The target was a protein tyrosine phosphatase from Cyanophyceae.

Target sequence: MKRVMFVCKQNSARSQMAEGFTRALGGRSIEVTSSGLQSSFVQPLAIAVMAEVGIDISGQTSKPLSDFQPENFDIVISLCGCGVNLPESWLLRDIFEDWQLDDPAGQPIETFRRVRDEIKARVSALVSTHAPGDEEKSPPGSGPVQTAIV

Starting antibody Fv, numbered sequentially along each chain: VH: EVQLVESGGGLVQPGGSLRLSCAASGFDLEYREMNWVRQAPGKGLEWVGEIDSPKNGYTTHYAESVKGRFTISRDDSKNSLYLQMNSLKTEDTAVYYCARAKDITIGGEEKMIRLFPWGQGTTVTVSS VL: DIVMTQTPLSLSVTPGQPASISCKSSQSLLHSNGNTYLNWVLQKPGQSPQRLIYEVSKRDSGVPDRFSGSGSGTDFTLKISRVEAEDVGVYYCMQSLEYATFGQGTKLEIK

Predicted starting complex, target first:
Amino acid sequence: MKRVMFVCKQNSARSQMAEGFTRALGGRSIEVTSSGLQSSFVQPLAIAVMAEVGIDISGQTSKPLSDFQPENFDIVISLCGCGVNLPESWLLRDIFEDWQLDDPAGQPIETFRRVRDEIKARVSALVSTHAPGDEEKSPPGSGPVQTAIV
Amino acid sequence: EVQLVESGGGLVQPGGSLRLSCAASGFDLEYREMNWVRQAPGKGLEWVGEIDSPKNGYTTHYAESVKGRFTISRDDSKNSLYLQMNSLKTEDTAVYYCARAKDITIGGEEKMIRLFPWGQGTTVTVSS
Amino acid sequence: DIVMTQTPLSLSVTPGQPASISCKSSQSLLHSNGNTYLNWVLQKPGQSPQRLIYEVSKRDSGVPDRFSGSGSGTDFTLKISRVEAEDVGVYYCMQSLEYATFGQGTKLEIK
């Protein structure tokens, strides 16, 4: 099981959508949460655009990164290009990536949809790499499943 | 907790060989560049060499003083780093440390985190 | 390649007094990413080396705030505002821009 932390500035949109997609796609092989450099609230437009694709994130919360221990995570994803503001302990996890996605906050719903769709694509790739077996349950003796590559 | 534990040191004659090991725990070696650093008795620290992660093809790099005689390898399935030391000289007498490194990309630019943490060291003595 | 030069090589300090160690590199340690890869490492008697400061001025976890680093380009300083008995050991500056190289070390002694 891989433990994933998504981080953005306020944990209001990008990281919430990434958490939602990862929970929906990751199966039993991925445990996910999200946080921000500051806590805030989940953006209503993030909830709306995720509902358009059948994922309910209305129960998710905005949480500060300081509430979490870096040792409890294997994969850390910064969505905002704000990795320079992360403590080194978070950068030293086995996998660190910085996706540098546009901040949709304060923008029209069309921007939320574009960023949502980019997040979906990136999360799908992440899940494919780290949890391929759980998403592709095959009959015994036949396995189209590629072994996860780190 | 992150730990590195070196072993395999001992007394060897000039021209001999030794293989050092470094066992890692608290992180997966597979995602790290790993280094060897040594300290001769009463002297300062000297970098010995580095092995890159599997993502970078296990490329190695060595200090000139050991090039051609030392070989760094790793077994990521055992979370272990190795130093094969051949054609040993008395000037190779030292405490040998392994140390973790990691290069990451933030905002399209590389950030280098090197030589943290260090192991406890293992002593190699090359003497007649 | 990059040569690191420390001064002084030995320092004797009365407890409670400040200490300062200079480090000079043969070339700039500033990377194009805007970061400067200068570190300070302490080796206490009988112990393995431990990192104190990274990126010039950032303290590692658990390092007391009496330790501070400063500098830029090729000139760097480690300061201890009030030396305590536990601070004895050898201090190394280390560049991590191109592999690693160390200064000669500065031995800090009490009194």
């Amino acid at each position: 099981m891989k433990r994933v932390m998504f981080v953005c500035k306020q944990n209001s949109a990008r990281s919430q959508m990434a958490e939602g997609f990862t929970r929906a796609l990751g199966g039993r092989s991925i445990e996910v949460t999200s946080s921000g450099l500051q806590s805030s609230f989940v953006q209503p437009l993030a909830i709306a655009v995720m509902a358009e694709v059948g994922i309910d994130i209305s129960g998710q919360t905005s949480k500060p990164l300081s509430d979490f221990q870096p040792e409890n995570f294997d994969i850390v994803i910064s969505l905002c290009g704000c990795g320079v503001n992360l403590p080194e302990s978070w950068l030293l996890r086995d996998i660190f990536e910085d996706w540098q996605l546009d901040d949709p906050a304060g923008q029209p719903i069309e921007t939320f949809r574009r960023v949502r769709d980019e997040i979906k694509a990136r999360v799908s790739a992440l899940v494919s790499t780290h949890a391929p077996g759980d998403e592709e349950k095959s009959p015994p003796g036949s396995g189209p499943v590629q072994t996860a590559i780190v | 907790e992150v730990q590195l534990v070196e072993s395999g040191g001992g007394l060897v004659q000039p021209g001999g060989s030794l293989r050092l090991s470094c066992a890692a725990s608290g992180f997966d070696l597979e995602y790290r560049e790993m280094n060897w650093v040594r300290q001769a008795p009463g002297k300062g620290l000297e970098w010995v060499g580095e092995i890159d992660s599997p993502k970078n093809g296990y490329t190695t790099h060595y200090a000139e003083s050991v090039k051609g005689r030392f070989t760094i390898s790793r077994d990521d399935s055992k979370n272990s780093l190795y130093l094969q030391m051949n054609s040993l000289k008395t000037e190779d007498t030292a405490v040998y440390y392994c140390a973790r490194a990691k290069d990451i990309t933030i905002g399209g630019e590389e950030k280098m985190i090197r030589l943290f943490p260090w192991g406890q060291g293992t002593t190699v003595t090359v003497s007649s | 390649d990059i040569v690191m030069t420390q001064t002084p090589l030995s320092l004797s300090v009365t407890p409670g007094q400040p200490a300062s160690i200079s480090c000079k590199s043969s070339q700039s340690l500033l990377h194009s990413n805007g970061n400067t890869y200068l570190n300070w490492v302490l080796q206490k008697p009988g112990q393995s080396p431990q990192r104190l400061i990274y990126e010039v001025s950032k303290r590692d976890s658990g390092v007391p705030d009496r330790f501070s680093g400063s500098g830029s380009g090729t000139d760097f300083t480690l300061k201890i505002s009030r030396v305590e008995a536990e601070d004895v050991g050898v201090y190394y500056c280390m560049q991590s821009l191109e592999y690693a190289t160390f200064g000669q070390g500065t031995k800090l002694e009490i009194k």

All structures and reported effects were computed predictions rather than measurements.

## Round 1: VH K111Y

VH K111, in CDR-H3, rested against target L91. Its replacement with tyrosine gave a higher predicted affinity than the starting sequence, and this variant became the working design. Y111 lay against target V84, and VH K102 gained a hydrogen bond to the backbone of target R93. An aromatic ring probably suited this nonpolar patch better than a charged side chain.

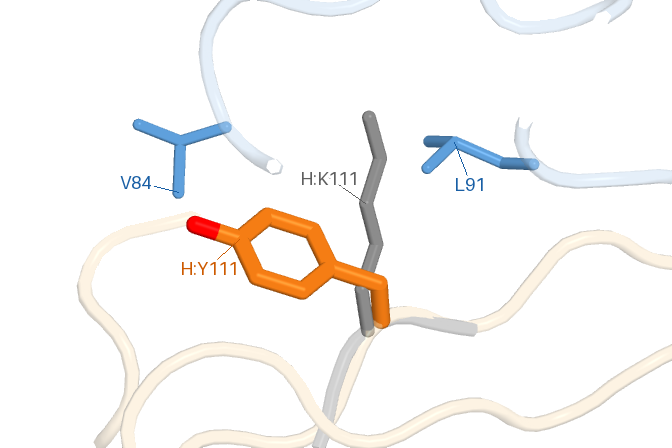
VH K111Y, with the old side chain in gray, the new one in orange, and target V84 and L91 in blue. Only one of the repeated predictions is pictured each time, with dashes for its possible hydrogen bonds; the text follows the consensus of the predictions, so the two can differ.

## Round 2: VH I106K

VH I106, also in CDR-H3, was seated among target G83, V84, L91 and F96. With I106K, the binder's modelled hold on the target loosened, and isoleucine was retained. The lysine still reached G83, V84 and L91 but lost F96. Its aliphatic stem could apparently mimic isoleucine only in part, and its charge was probably unwelcome on a hydrophobic surface.

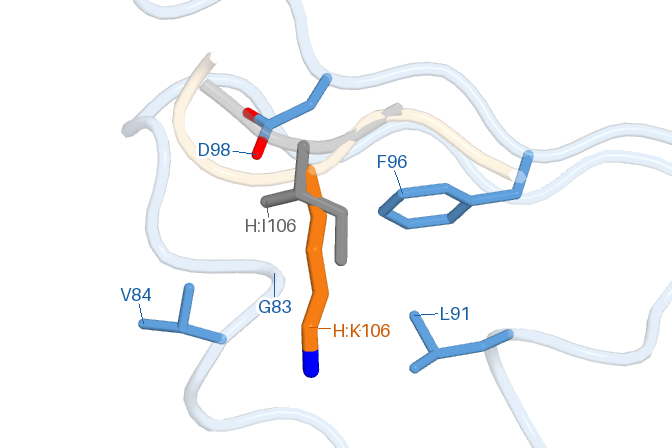
VH I106K with target G83, V84, L91, F96 and D98.

## Round 3: VH Y31N

In CDR-H1, VH Y31 lay against target D94 and I95, where a loop meets a strand. Y31N was predicted to make the binder far inferior to the working design and was not kept. Asparagine touched only D94, and VH K102 exchanged its hydrogen bond to the backbone of target D94 for one to that of L91. The shorter, polar side chain seemed unable to cover I95 as the ring had.

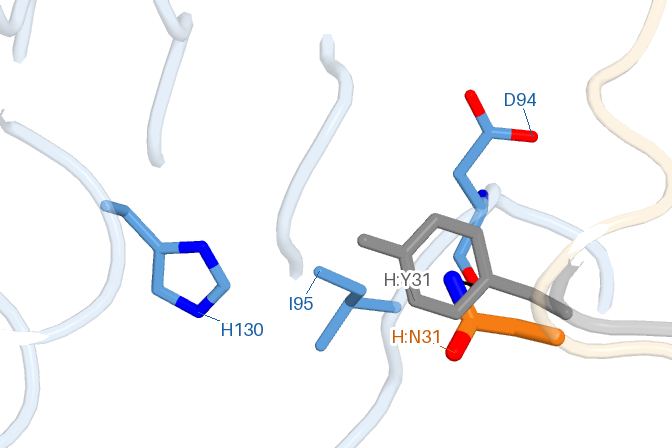
VH Y31N with target D94, I95 and H130.

## Round 4: VH F27Y

VH F27, in CDR-H1, only grazed target D94. When tyrosine was put in its place, predicted affinity fell sharply, so phenylalanine stayed. Y27 made the same marginal contact, while VH R32 gained a packing contact with target D94. These contacts did not explain the loss, although the added hydroxyl may have disturbed the loop's internal packing.

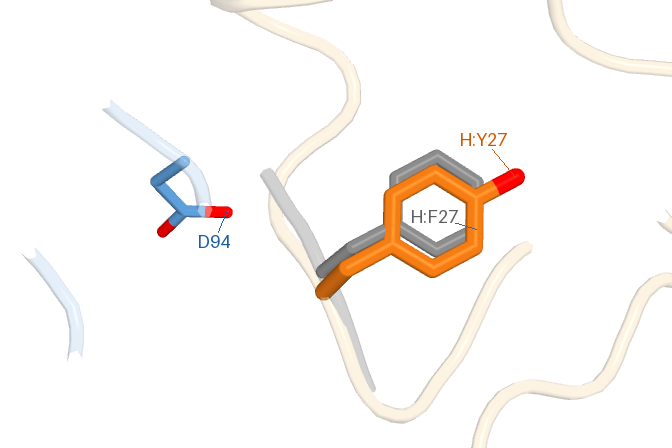
VH F27Y beside target D94.

## Round 5: VH G108S

VH G108, in CDR-H3, made only a glancing contact with target Q100. With G108S, the complex was expected to be about as stable as before, and the working design kept glycine. Serine had no persistent target contact, VH I106 lost its contact with target L91, and VH G107 lost its backbone hydrogen bond to target D98. Those losses apparently cost little.

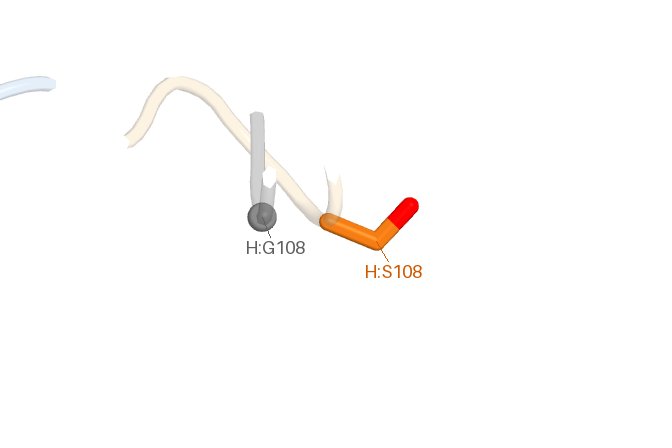
VH G108S, with no target residue near enough to be drawn.

## Round 6: VH R32P

VH R32, in CDR-H1, formed a salt bridge with target D94 and a hydrogen bond to the backbone of target L92. The R32P variant was similar to the working design in predicted affinity and was not adopted. Proline gave up both interactions and made no lasting contact of its own. This suggested that arginine offered little net benefit, perhaps because the cost of desolvating it offset its polar bonds.

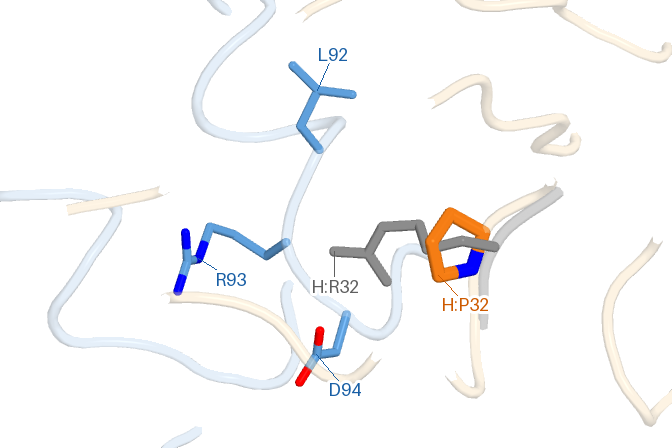
VH R32P with target L92, R93 and D94.

## Round 7: VH I106Y

Tyrosine replaced VH I106, which contacted target G83, V84, L91 and F96. The computed hold on the target weakened, and the working design was unchanged. Y106 touched only G83 and V84, and VH G107 lost its backbone hydrogen bond to target D98. As lysine had also lost F96, the site appeared to favor a compact, branched hydrophobic side chain over a longer or bulkier one.

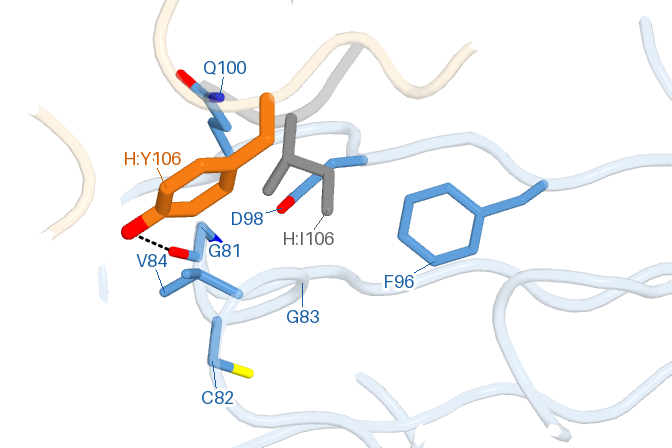
VH I106Y with nearby target residues, including G83, V84, F96 and D98.

## Round 8: VH Y31S

VH Y31, which covered target D94 and I95, was replaced with serine. In predicted binding, the variant fell far below the working design and was set aside. S31 hydrogen-bonded to the backbone of target D94, and VH R32 to that of R93, while VH K102 again traded its D94 bond for one to target L91. The new polar bonds apparently could not compensate for the missing ring and its contact with I95.

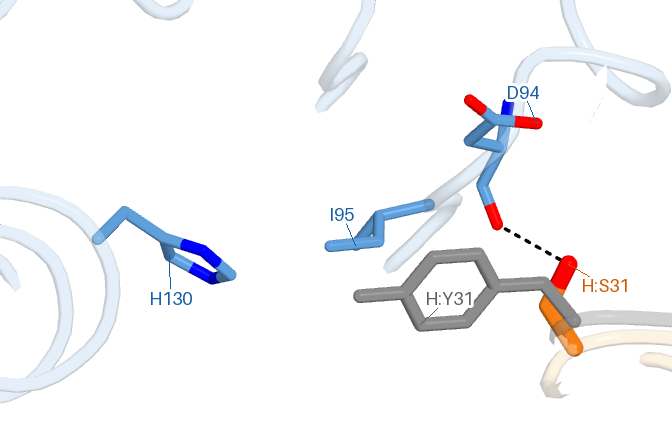
VH Y31S with target D94, I95 and H130.

## Round 9: VH K102E

VH K102, in CDR-H3, lay along target L92 and hydrogen-bonded to the backbone of target R93 and D94. When glutamate was introduced, predicted affinity dropped steeply, and lysine was retained. The variant could not be placed reliably on the target, leaving its contacts unknown. Lysine can donate hydrogen bonds to backbone carbonyls whereas a carboxylate cannot, and repulsion from target D94 may have added to the penalty.

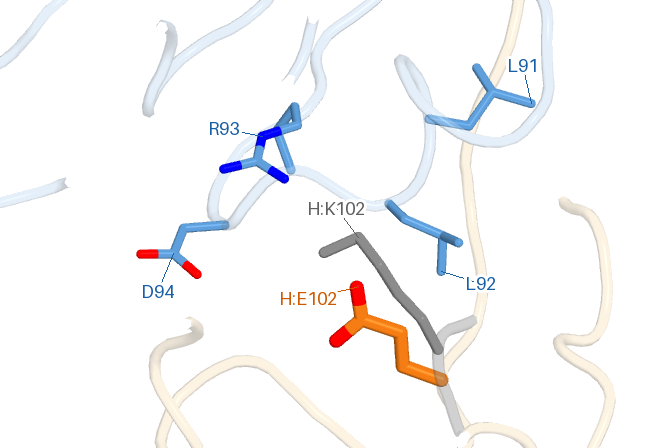
VH K102E laid onto the working design's pose, with target L91, L92, R93 and D94.

## Round 10: VL Y54W

The framework residue VL Y54 leaned on E88, in a helix of the target. With tryptophan there, the complex was expected to be much less stable, and the replacement was dropped. No dependable binding arrangement emerged, so the cause remained uncertain. The larger indole may have crowded the area around target E88, which also formed a salt bridge with VL R51.

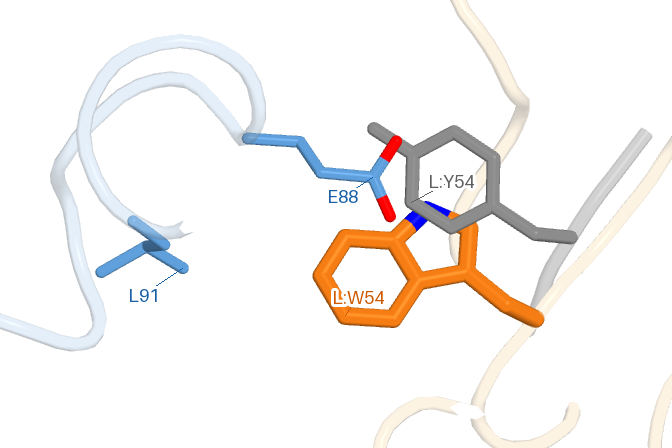
VL Y54W with target E88 and L91.

## Round 11: VH Y31K

Lysine took the place of VH Y31, the ring adjoining target D94 and I95. Predicted affinity was far lower than that of the working design, which kept tyrosine. The variant's position on the target was too uncertain for contacts to be assigned. A positive charge near D94 might have seemed attractive, but the asparagine, serine and lysine results together pointed to a need for tyrosine's broad packing surface.

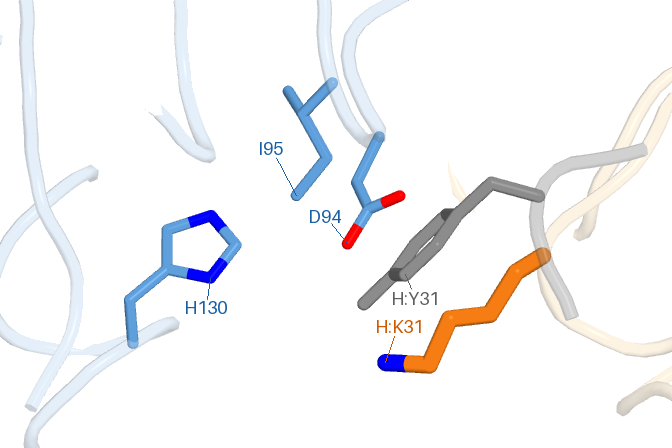
VH Y31K with target D94, I95 and H130.

## Round 12: VH R32E

This replacement reversed the charge of VH R32, which paired with target D94 and bonded to the backbone of target L92. With R32E, the modelled grip on the target slackened, and the variant was not carried forward. Glutamate brought a negative charge close to D94, and VH I106 lost contact with target F96. Since proline had been tolerated, repulsion was a likelier cause than loss of the salt bridge.

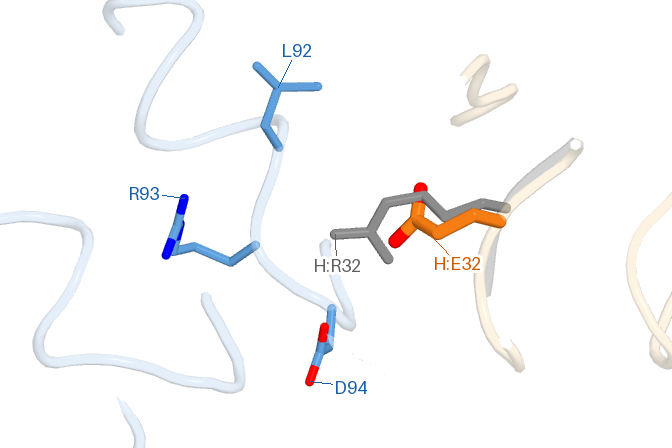
VH R32E with target L92, R93 and D94.

## Round 13: VH R32F

VH R32, with its polar bonds to target L92 and D94, was next replaced with phenylalanine. R32F made the binder superior in predicted binding and joined VH K111Y in the working design. The ring settled against both L92 and D94, although VH I106 lost contact with target L91. Given the proline and glutamate results, this position seemed to gain more from covering the target loop than from pairing charges with it.

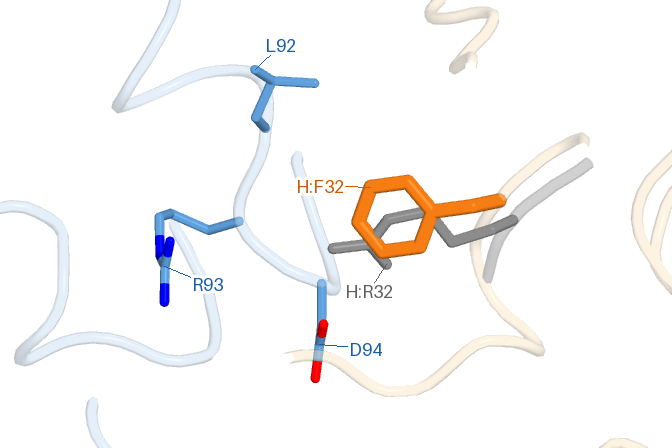
VH R32F with target L92, R93 and D94.

## Round 14: VH F116V

VH F116, near the end of CDR-H3, abutted target L92. When valine was substituted, predicted affinity rose, and F116V entered the working design. Valine itself merely brushed target E88. Elsewhere, VH K102 gained a hydrogen bond to the backbone of target L91, VH I106 regained its contact with L91, and the VH G108 backbone bonded to target Q100. The benefit was probably indirect, with the smaller side chain letting CDR-H3 seat more closely.

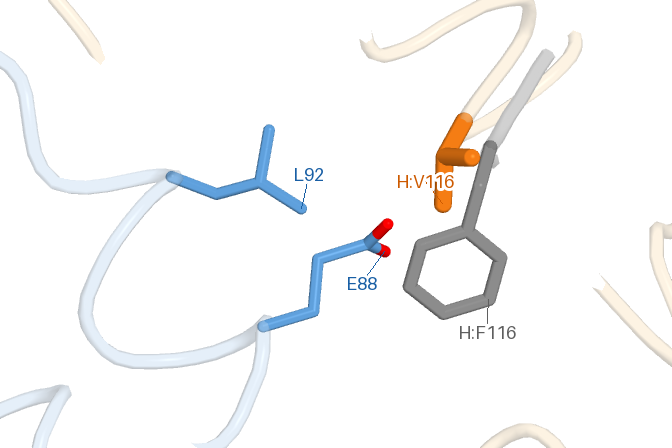
VH F116V with target E88 and L92.

## Round 15: VH R100S

VH R100, at the base of CDR-H3, had only slight contact with target L92. Once the binder acquired R100S, the modelled complex was far less stable, so arginine was kept. Serine made no consistent target contact. VH Y111 gained a hydrogen bond to target E88, and VH K102 lost its bond to the backbone of target L91. These shifts hardly accounted for so large an effect, and arginine may instead have supported the loop's shape.

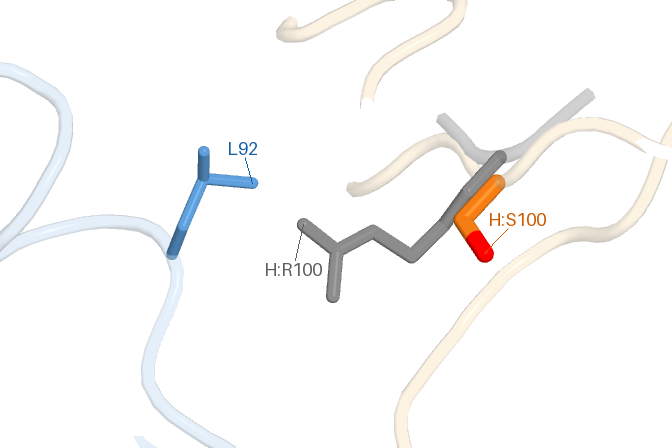
VH R100S beside target L92.

## Round 16: VH G107P

The backbone of VH G107, in CDR-H3, hydrogen-bonded to D98 on a target strand. The G107P variant had a much lower predicted affinity than the working design and was discarded. It yielded no trustworthy model of the complex. Proline lacks an amide hydrogen and cannot adopt many conformations open to glycine, so it may have removed the bond or distorted the loop.

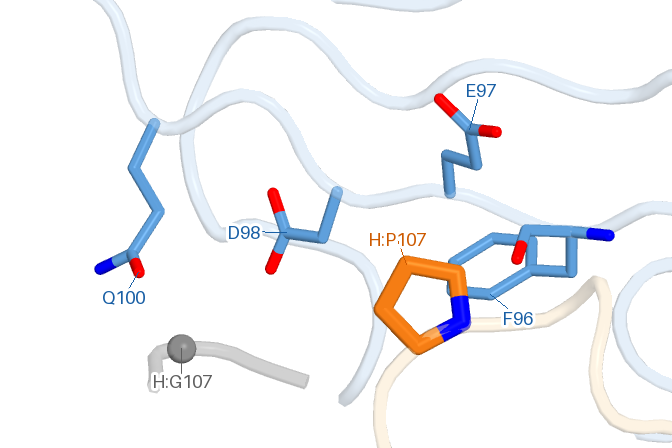
VH G107P laid onto the working design's pose, with target F96, E97, D98 and Q100.

## Round 17: VL Y54N

VL Y54, which rested on target E88, was replaced with asparagine. The predicted hold on the target was essentially unchanged, and the working design kept tyrosine. N54 scarcely reached E88. VH I106 exchanged contact with target L91 for D98, VH Y111 gained contact with target V84, and VH G107 and G108 lost their backbone bonds to target D98 and Q100. Taken with the tryptophan result, this suggested that the position tolerated a smaller side chain more readily than a larger one.

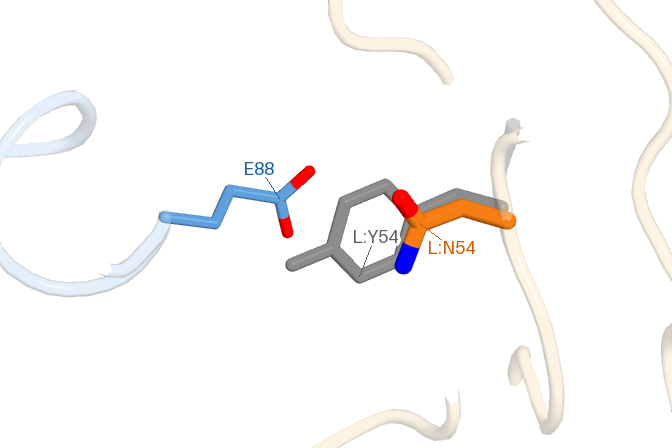
VL Y54N beside target E88.

## Final design and target preferences

The best design of the series carried VH R32F/K111Y/F116V. It was predicted to bind far better than the starting design, and its interface was modelled with confidence.

Final sequence: VH: EVQLVESGGGLVQPGGSLRLSCAASGFDLEYFEMNWVRQAPGKGLEWVGEIDSPKNGYTTHYAESVKGRFTISRDDSKNSLYLQMNSLKTEDTAVYYCARAKDITIGGEEYMIRLVPWGQGTTVTVSS VL: DIVMTQTPLSLSVTPGQPASISCKSSQSLLHSNGNTYLNWVLQKPGQSPQRLIYEVSKRDSGVPDRFSGSGSGTDFTLKISRVEAEDVGVYYCMQSLEYATFGQGTKLEIK

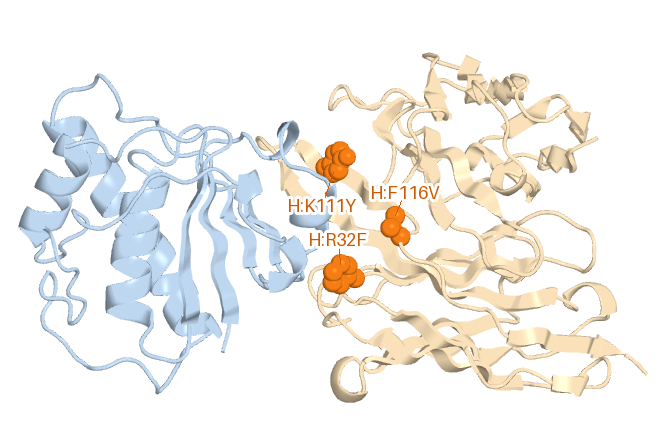
The whole final complex, with the target in pale blue, the binder in pale orange and the side chains of VH R32F/K111Y/F116V as orange spheres.

The predictions favored a binder that covered the target's nonpolar surface at V84, L91, L92, I95 and F96 while hydrogen-bonding to its backbone from L91 to D94. In CDR-H3, this meant lysine at VH 102 as the donor, compact isoleucine at VH 106 and tyrosine at VH 111. In CDR-H1, aromatic rings were preferred at VH 31 and 32. VH I104 and I113 added packing, and VL R51 paired with target E88, though none of these was varied.

Positions with little side-chain contact also mattered. The predictions favored phenylalanine at VH 27, arginine at VH 100, glycine at VH 107 and valine over phenylalanine at VH 116, probably through effects on loop shape. They disfavored glutamate near target D94 at VH 32 or 102, small polar residues or lysine at VH 31, lysine or tyrosine at VH 106, proline at VH 107, and the bulk of tryptophan at VL 54.